Designing a minibinder against a Rhodospirillales acyl dehydratase

The target is an acyl dehydratase from Rhodospirillales, possibly one domain of it: MTHYLEDLVPGRVFSSPSYEVTVDDIKGFAAAWDPQHFHLDEVSAKDSFFAGLAASGWHTAAATMRLMVTSELNLPLGIIGSGLESLKWHRPVRPGDVLSLRIEVVETREMRSKPGLGLARFRVETLDAERLAVQTLETQLVVPSRAGAGQAAAK

The starting binder is: SEEVLARVELILSYMFYFFPGGDLTDEDEIVKNALYNHAYNYALGNGVSEEKFMEIYEEVKKRHQ

Predicted complex (target, then binder):
Amino acid sequence: MTHYLEDLVPGRVFSSPSYEVTVDDIKGFAAAWDPQHFHLDEVSAKDSFFAGLAASGWHTAAATMRLMVTSELNLPLGIIGSGLESLKWHRPVRPGDVLSLRIEVVETREMRSKPGLGLARFRVETLDAERLAVQTLETQLVVPSRAGAGQAAAK
Amino acid sequence: SEEVLARVELILSYMFYFFPGGDLTDEDEIVKNALYNHAYNYALGNGVSEEKFMEIYEEVKKRHQ
């Protein structure tokens, strides 16, 4: 079901599928984007600040984006952000962690002088199997009203 | 594919409809750019050439004049 601006009531929650983090995923992402030894080498990682192999925080953020795209939240234009207000990593993500999302609508508003186009702010928690947050982010997404979407598409 | 091109066209239609020109606030510019960048990256990420993207861009722009 497609969600328009008026469907995004503050406090509404959307869920996502799950994603199991593997050793291969951690090393693959790190080799490309964050090639630090504690994301690449299980042996040397034990002596690091992380005390074992850990996923890059940016890998967790990327996985969160994939889970949002496949989540119950279905926006008319897709997930298009006007900004990321905050991103916090709460604990290391390890091989075997199973991640899923809790996506909460914080607020919505229509853009000034743009009837039918709005902004929706979401708090997105990336949860482990025990439903404890490993990451929290807040993002602002572009969402039309039904009327706005119809008017923009008709032109 | 036709589905990809239709999606690019839709996003650009939103952009031109809601941001037809004139004075843009800082927030307007951020949102307009987010729409443009999403359409551009979606197109190229799905194998649409820059030349083809600009064709669609100009076509949609003309429809909103």

Nothing here is measured in a lab: every structure and outcome is a computed prediction.

1. What does Tyr14→Phe/Phe19→Asp do to the starting binder? Computed binding goes down sharply, and no reliable pose emerges. Tyr14, in the binder's first helix, lies against the target's Leu77, Pro144, Ala149 and Ala152, while Phe19, in the following loop, meets the target's Met111, Lys114 and Leu117. Putting a charge on that largely greasy patch may be costly, though the lost tyrosine hydroxyl could matter too.

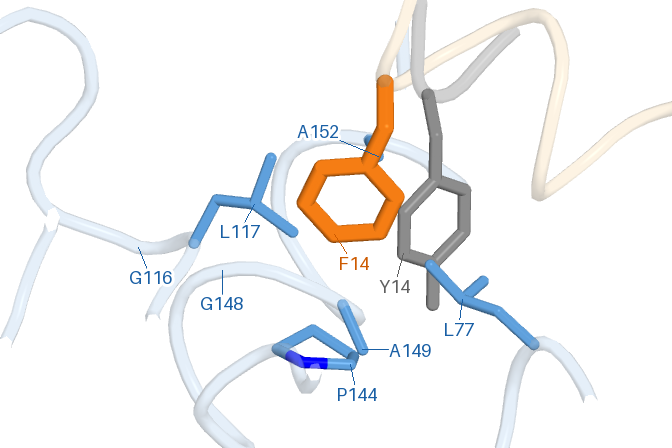
Tyr14→Phe near target Leu77, Pro144 and Ala152, with the old side chain gray, the new one orange and target residues blue. The close-ups each come from a single predicted structure, whose polar contacts are dashed; the description keeps to bonds found in a majority of the models.

2. How does Leu10→Lys/Phe18→Val/His64→Asn fare? It comes out far behind in the prediction, with its placement uncertain. Originally, Leu10 touches the target's Leu77 and Ala153, and His64, in the third helix, its Lys155. Phe18 rests on the target's Gly116, Leu117, Gly148 and Ala152, and its backbone hydrogen-bonds to Lys114. Valine may be too short to fill that space, but the edits cannot be separated.

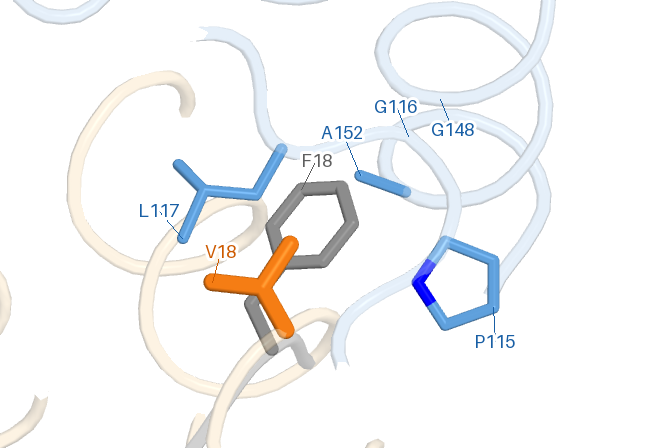
Phe18→Val beside target Gly116, Leu117, Gly148 and Ala152.

3. What about Arg7→Tyr/Leu35→Ala? This is expected to be a much weaker binder, and it has no dependable pose. Arg7 hydrogen-bonds to the backbone of the target's Leu77, and Leu35, in the second helix, leans on the target's Ile80. Both edits disturb the hold on the same target loop, which may explain the drop.

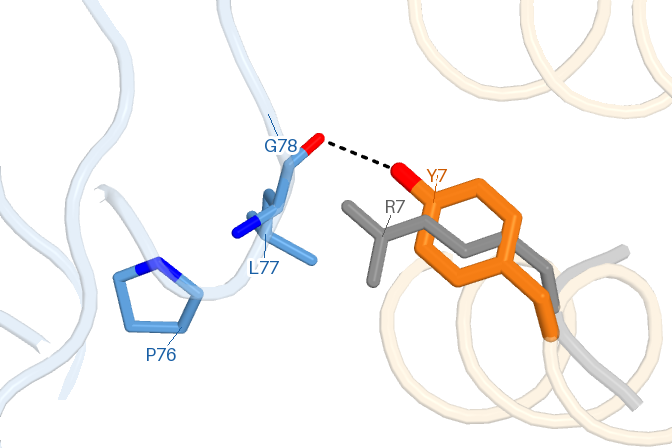
Arg7→Tyr beside target Pro76, Leu77 and Gly78.

4. What follows from Glu27→Trp/Ala34→Asn in the second helix? The modelled interface deteriorates badly, leaving no trustworthy pose. Glu27 forms a salt bridge with the target's Arg109 and touches its Met111 and Leu119, whereas Ala34 only grazes its Ile80 and Gly81. Tryptophan cannot supply the negative charge, a plausible cause of the loss.

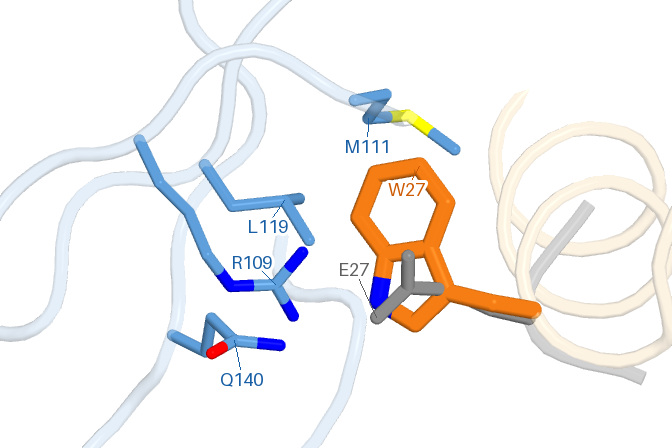
Glu27→Trp, overlaid on the earlier design's pose, near target Arg109, Met111 and Leu119.

5. What happens with Glu9→Asp/Leu10→Lys/Tyr14→Thr? Computed binding goes up, and all three edits are carried forward. Position 9 makes no lasting contact before or after. Lys10 and Thr14 keep the target's Leu77 but give up their predecessors' other partners, and the binder's Ile11 now reaches the target's Leu77 and Ile80. Arg7 loses its hydrogen bond, and Phe18 leaves the target's Ala152. Perhaps the smaller threonine lets the helix settle differently. Lys10 also appeared in step 2, so an edit's company matters.

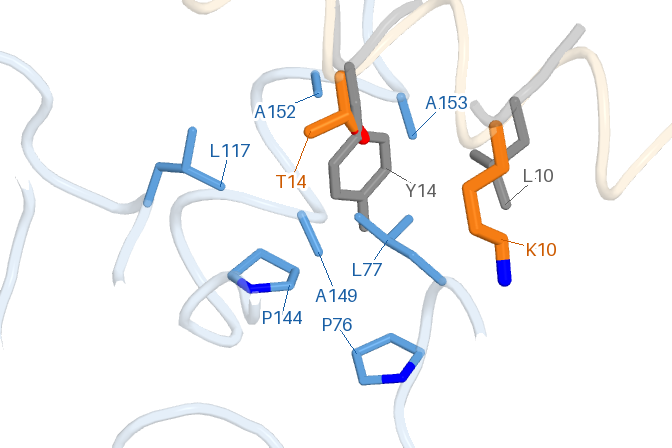
Tyr14→Thr/Leu10→Lys near target Leu77, Pro144, Ala149 and Ala153.

6. Where does Ser13→Gln/Val31→Ala leave the best design so far? The variant is predicted to bind far more weakly. Ser13 hardly meets the target, while Gln13 hydrogen-bonds to the backbone of its Ala152 and Lys155. Ala31 keeps the target's Met111 but loses Val142, which the binder's Leu35 now touches. The new bonds may not repay the thinner nonpolar packing at position 31.

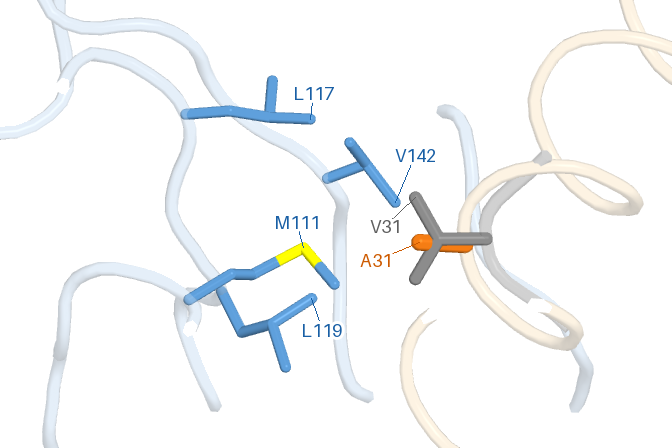
Val31→Ala beside target Met111 and Val142.

7. What is the effect of Ile11→Tyr/Phe19→Trp/Asp28→Trp? It falls far behind in the prediction, and no convincing pose is found. Before the edits, Ile11 sits on the target's Leu77 and Ile80, Phe19 on its Met111, Lys114 and Leu117, and Asp28 just brushes Met111 and Lys114. All three replacements are bulkier, so crowding is a reasonable guess.

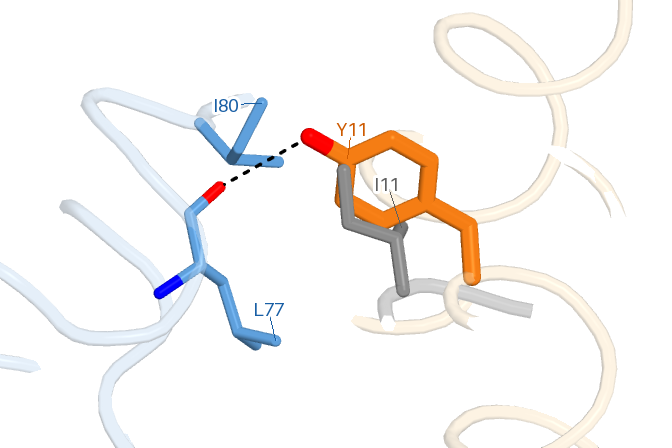
Ile11→Tyr beside target Leu77 and Ile80.

8. How about Arg7→Met/Ile11→Val? The modelled interface improves, making this the best design so far. Arg7 has only been skimming the target's Leu77 and Gly78, but flexible, nonpolar Met7 settles against Leu77. Val11 keeps that leucine and releases the target's Ile80, while the binder's His38 gains a hydrogen bond to the Leu77 backbone. Together the edits seem to fit more snugly around the leucine.

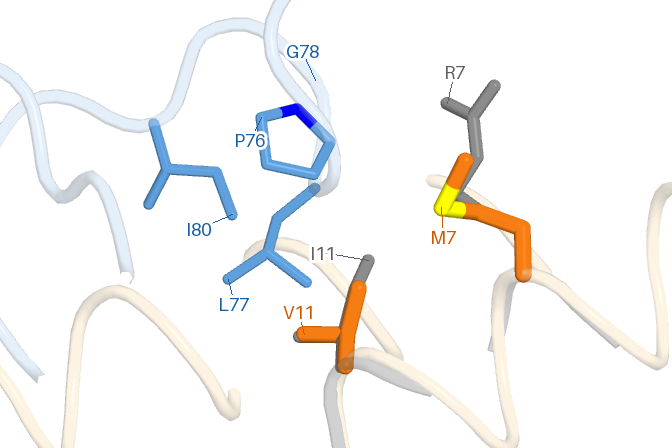
Ile11→Val/Arg7→Met near target Pro76, Leu77, Gly78 and Ile80.

9. What does Glu27→Val/Asp28→Glu/His38→Arg bring? Computed binding goes down steeply. Arg38 preserves the histidine's contacts with the target's Leu77 and Ile80, and Glu28 gains packing on its Met111 and a hydrogen bond to its Ser113. However, Val27 gives up the salt bridge to the target's Arg109, and the binder's Phe19 loses Met111. As in step 4, the missing charge is a likely contributor.

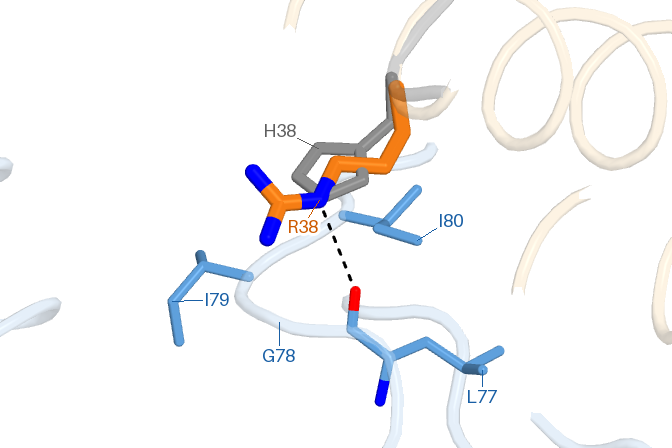
His38→Arg beside target Leu77, Gly78, Ile79 and Ile80.

10. How does the binder respond to Met7→Phe/Lys10→Gly/Asp28→Leu? It is expected to be a far weaker binder. Phe7 still meets the target's Leu77, but Gly10 nearly loses it, and glycine tends to destabilize helices. Leu28 gains the target's Met111 and Lys114, while the binder's Phe19 and Glu27 lose Met111 and Leu119 respectively. The new packing may come at the expense of established contacts.

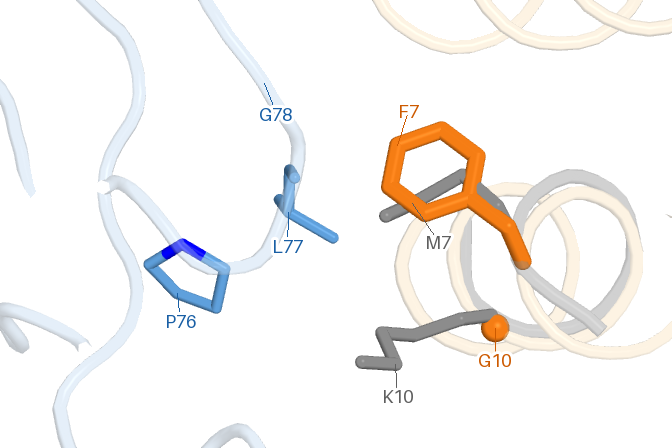
Met7→Phe/Lys10→Gly near target Pro76, Leu77 and Gly78.

11. What comes of Lys10→Phe/Val11→Ile/Val31→Ile? The variant comes out behind in the prediction, though not drastically. Phe10 extends from the target's Leu77 to its Pro76, Ala149 and Ala153, Ile11 stays on Leu77, and Ile31 adds the target's Leu119. The binder's Asp28 also forms a salt bridge with the target's Lys114. Yet Met7 loses Leu77 and Glu27 loses Leu119, suggesting that larger side chains displace their neighbours.

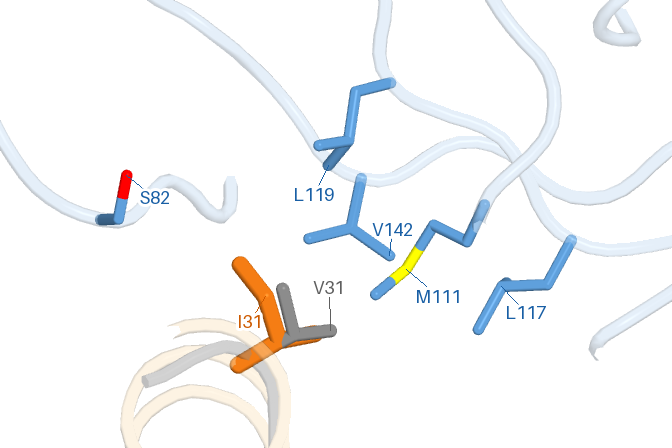
Val31→Ile beside target Met111, Leu119 and Val142.

12. What does Thr14→Tyr/Tyr17→Val/Phe19→Ile change? The modelled interface deteriorates greatly. Tyr14 recovers its original contacts, but Val17 lacks the tyrosine's hydrogen bond and packing with the target's Gln151, and Ile19 only skims the target's Met111 and Leu117. The binder's Phe18, Arg63 and His64 also lose hydrogen bonds, to the target's Lys114, Lys155 and Ala152 respectively. The shorter side chains at 17 and 19 may lack the necessary reach.

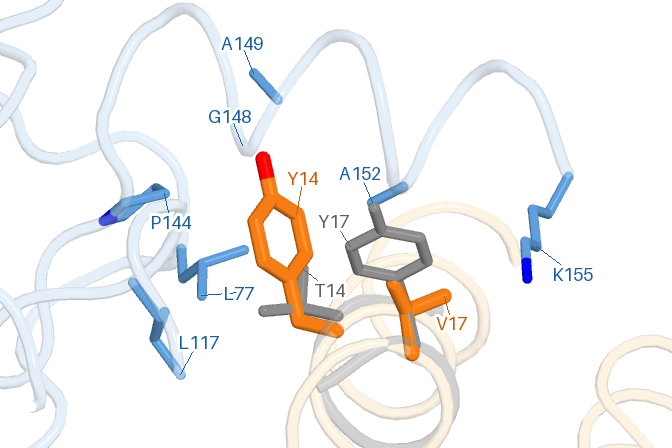
Thr14→Tyr/Tyr17→Val near target Leu77, Pro144, Ala149 and Ala152.

13. And Val11→Phe/Tyr17→Leu/His64→Tyr? This design is predicted to bind much more weakly. Each new side chain keeps its packing partners on the target: Leu77 for Phe11, Gln151 and Ala152 for Leu17, and Lys155 for Tyr64. But the hydrogen bonds from position 17 to Gln151 and from 64 to the Ala152 backbone vanish, and the binder's Met7 and His38 lose their hold on Leu77. Packing alone appears not to replace these polar links.

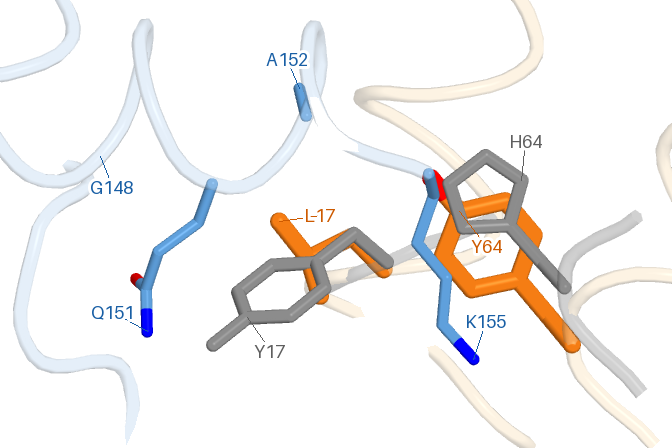
Tyr17→Leu/His64→Tyr near target Gln151, Ala152 and Lys155.

14. What results from Val11→Met/Phe18→Met/Arg63→Tyr? Computed binding goes down a long way, with no pose firm enough to interpret. In the best design so far, Val11 touches the target's Leu77, Phe18 covers its Gly116, Leu117 and Gly148, and Arg63 lies along its Lys155, hydrogen-bonding to the backbone. A flat ring may suit the glycine-lined surface better than methionine, or the valine of step 2, although neither was tried alone.

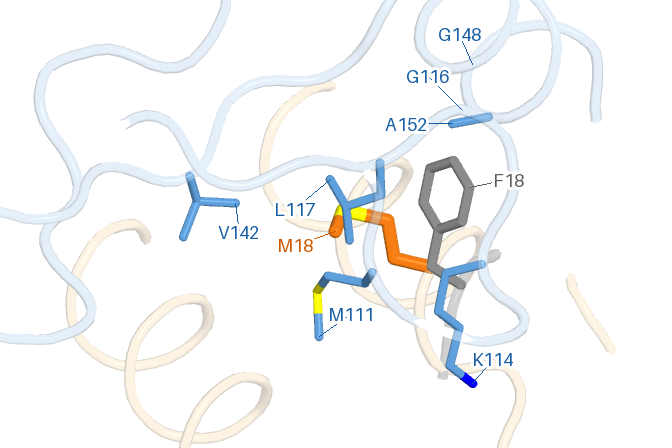
Phe18→Met, overlaid on the earlier design's pose, near target Gly116, Leu117 and Gly148.

15. How does Met7→Glu/Glu27→Lys turn out? The prediction puts it far behind. Glu7 makes only glancing contact with the target's Pro76 and Leu77, and the binder's Lys10 and Val11 also slip off that leucine. Lys27 replaces the salt bridge with a positive charge close to the target's Arg109. Repulsion there and poorer cover of Leu77 probably both contribute.

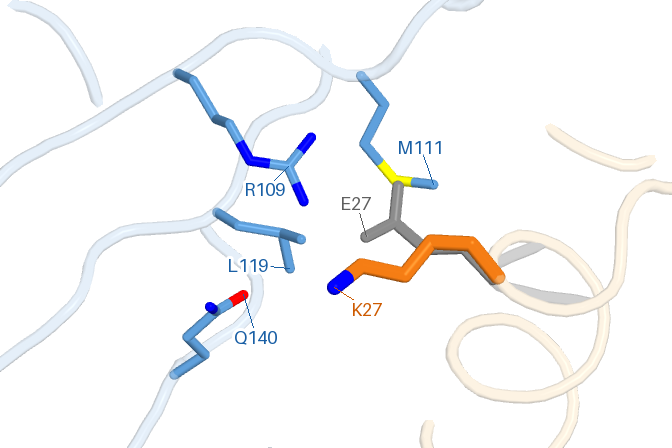
Glu27→Lys beside target Arg109, Met111 and Leu119.

16. What happens with Met7→Arg/Val11→Ile/Ala34→Leu? A much weaker binder is expected. The first two edits undo step 8: Arg7 merely brushes the target's Leu77, and His38 loses its hydrogen bond there. Leu34 presses on the target's Gly81 and Ser82, while the binder's Ile30 loses Ser82 and Glu27 loses the target's Leu119. Leucine may wedge the second helix away, but the reversal could also account for the drop.

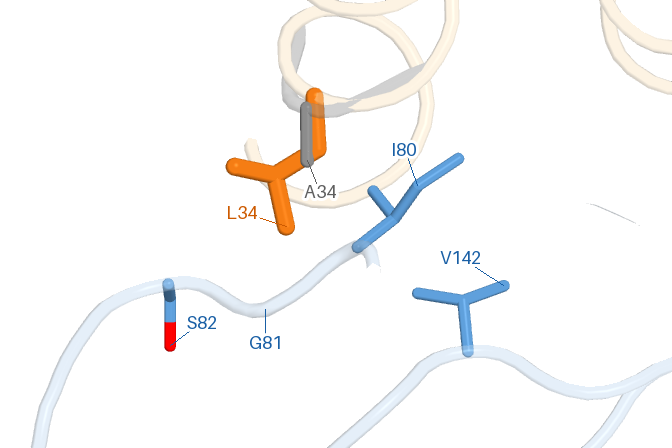
Ala34→Leu beside target Ile80, Gly81 and Ser82.

The best design overall comes from step 8 and carries Arg7→Met/Glu9→Asp/Leu10→Lys/Ile11→Val/Tyr14→Thr. It is predicted to bind far more tightly than the start, with a confidently modelled interface.

Its sequence is: SEEVLAMVDKVLSTMFYFFPGGDLTDEDEIVKNALYNHAYNYALGNGVSEEKFMEIYEEVKKRHQ

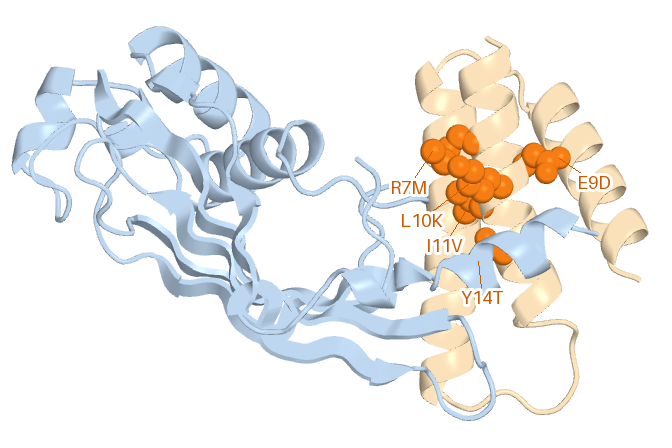
The final complex, with the target pale blue, the binder pale orange and side chains that differ from the start as orange spheres.

What does this target want from a binder? Since edits always came in groups, each preference is an inference. The predictions favor surrounding the target's Leu77 with flexible or compact side chains, namely the binder's Met7, Lys10, Val11 and Thr14, with His38 bonding to its backbone and touching the target's Ile80. They favor phenylalanines at binder positions 18 and 19 for the target's loop from Met111 to Leu117, and an acid at 27 opposite the target's Arg109. Medium nonpolar side chains suit 30 and 31, against the target's Ser82, Met111 and Val142, and 34 is best left small. The binder's Tyr17, Arg63 and His64 supply hydrogen bonds to the target's Gln151, Lys155 and Ala152 respectively.

The predictions argue against rings or charges at binder position 7, anything larger than valine at 11, replacing the aromatics at 17 to 19, and removing or reversing the charge at 27. They also warn against adding contacts that displace existing ones.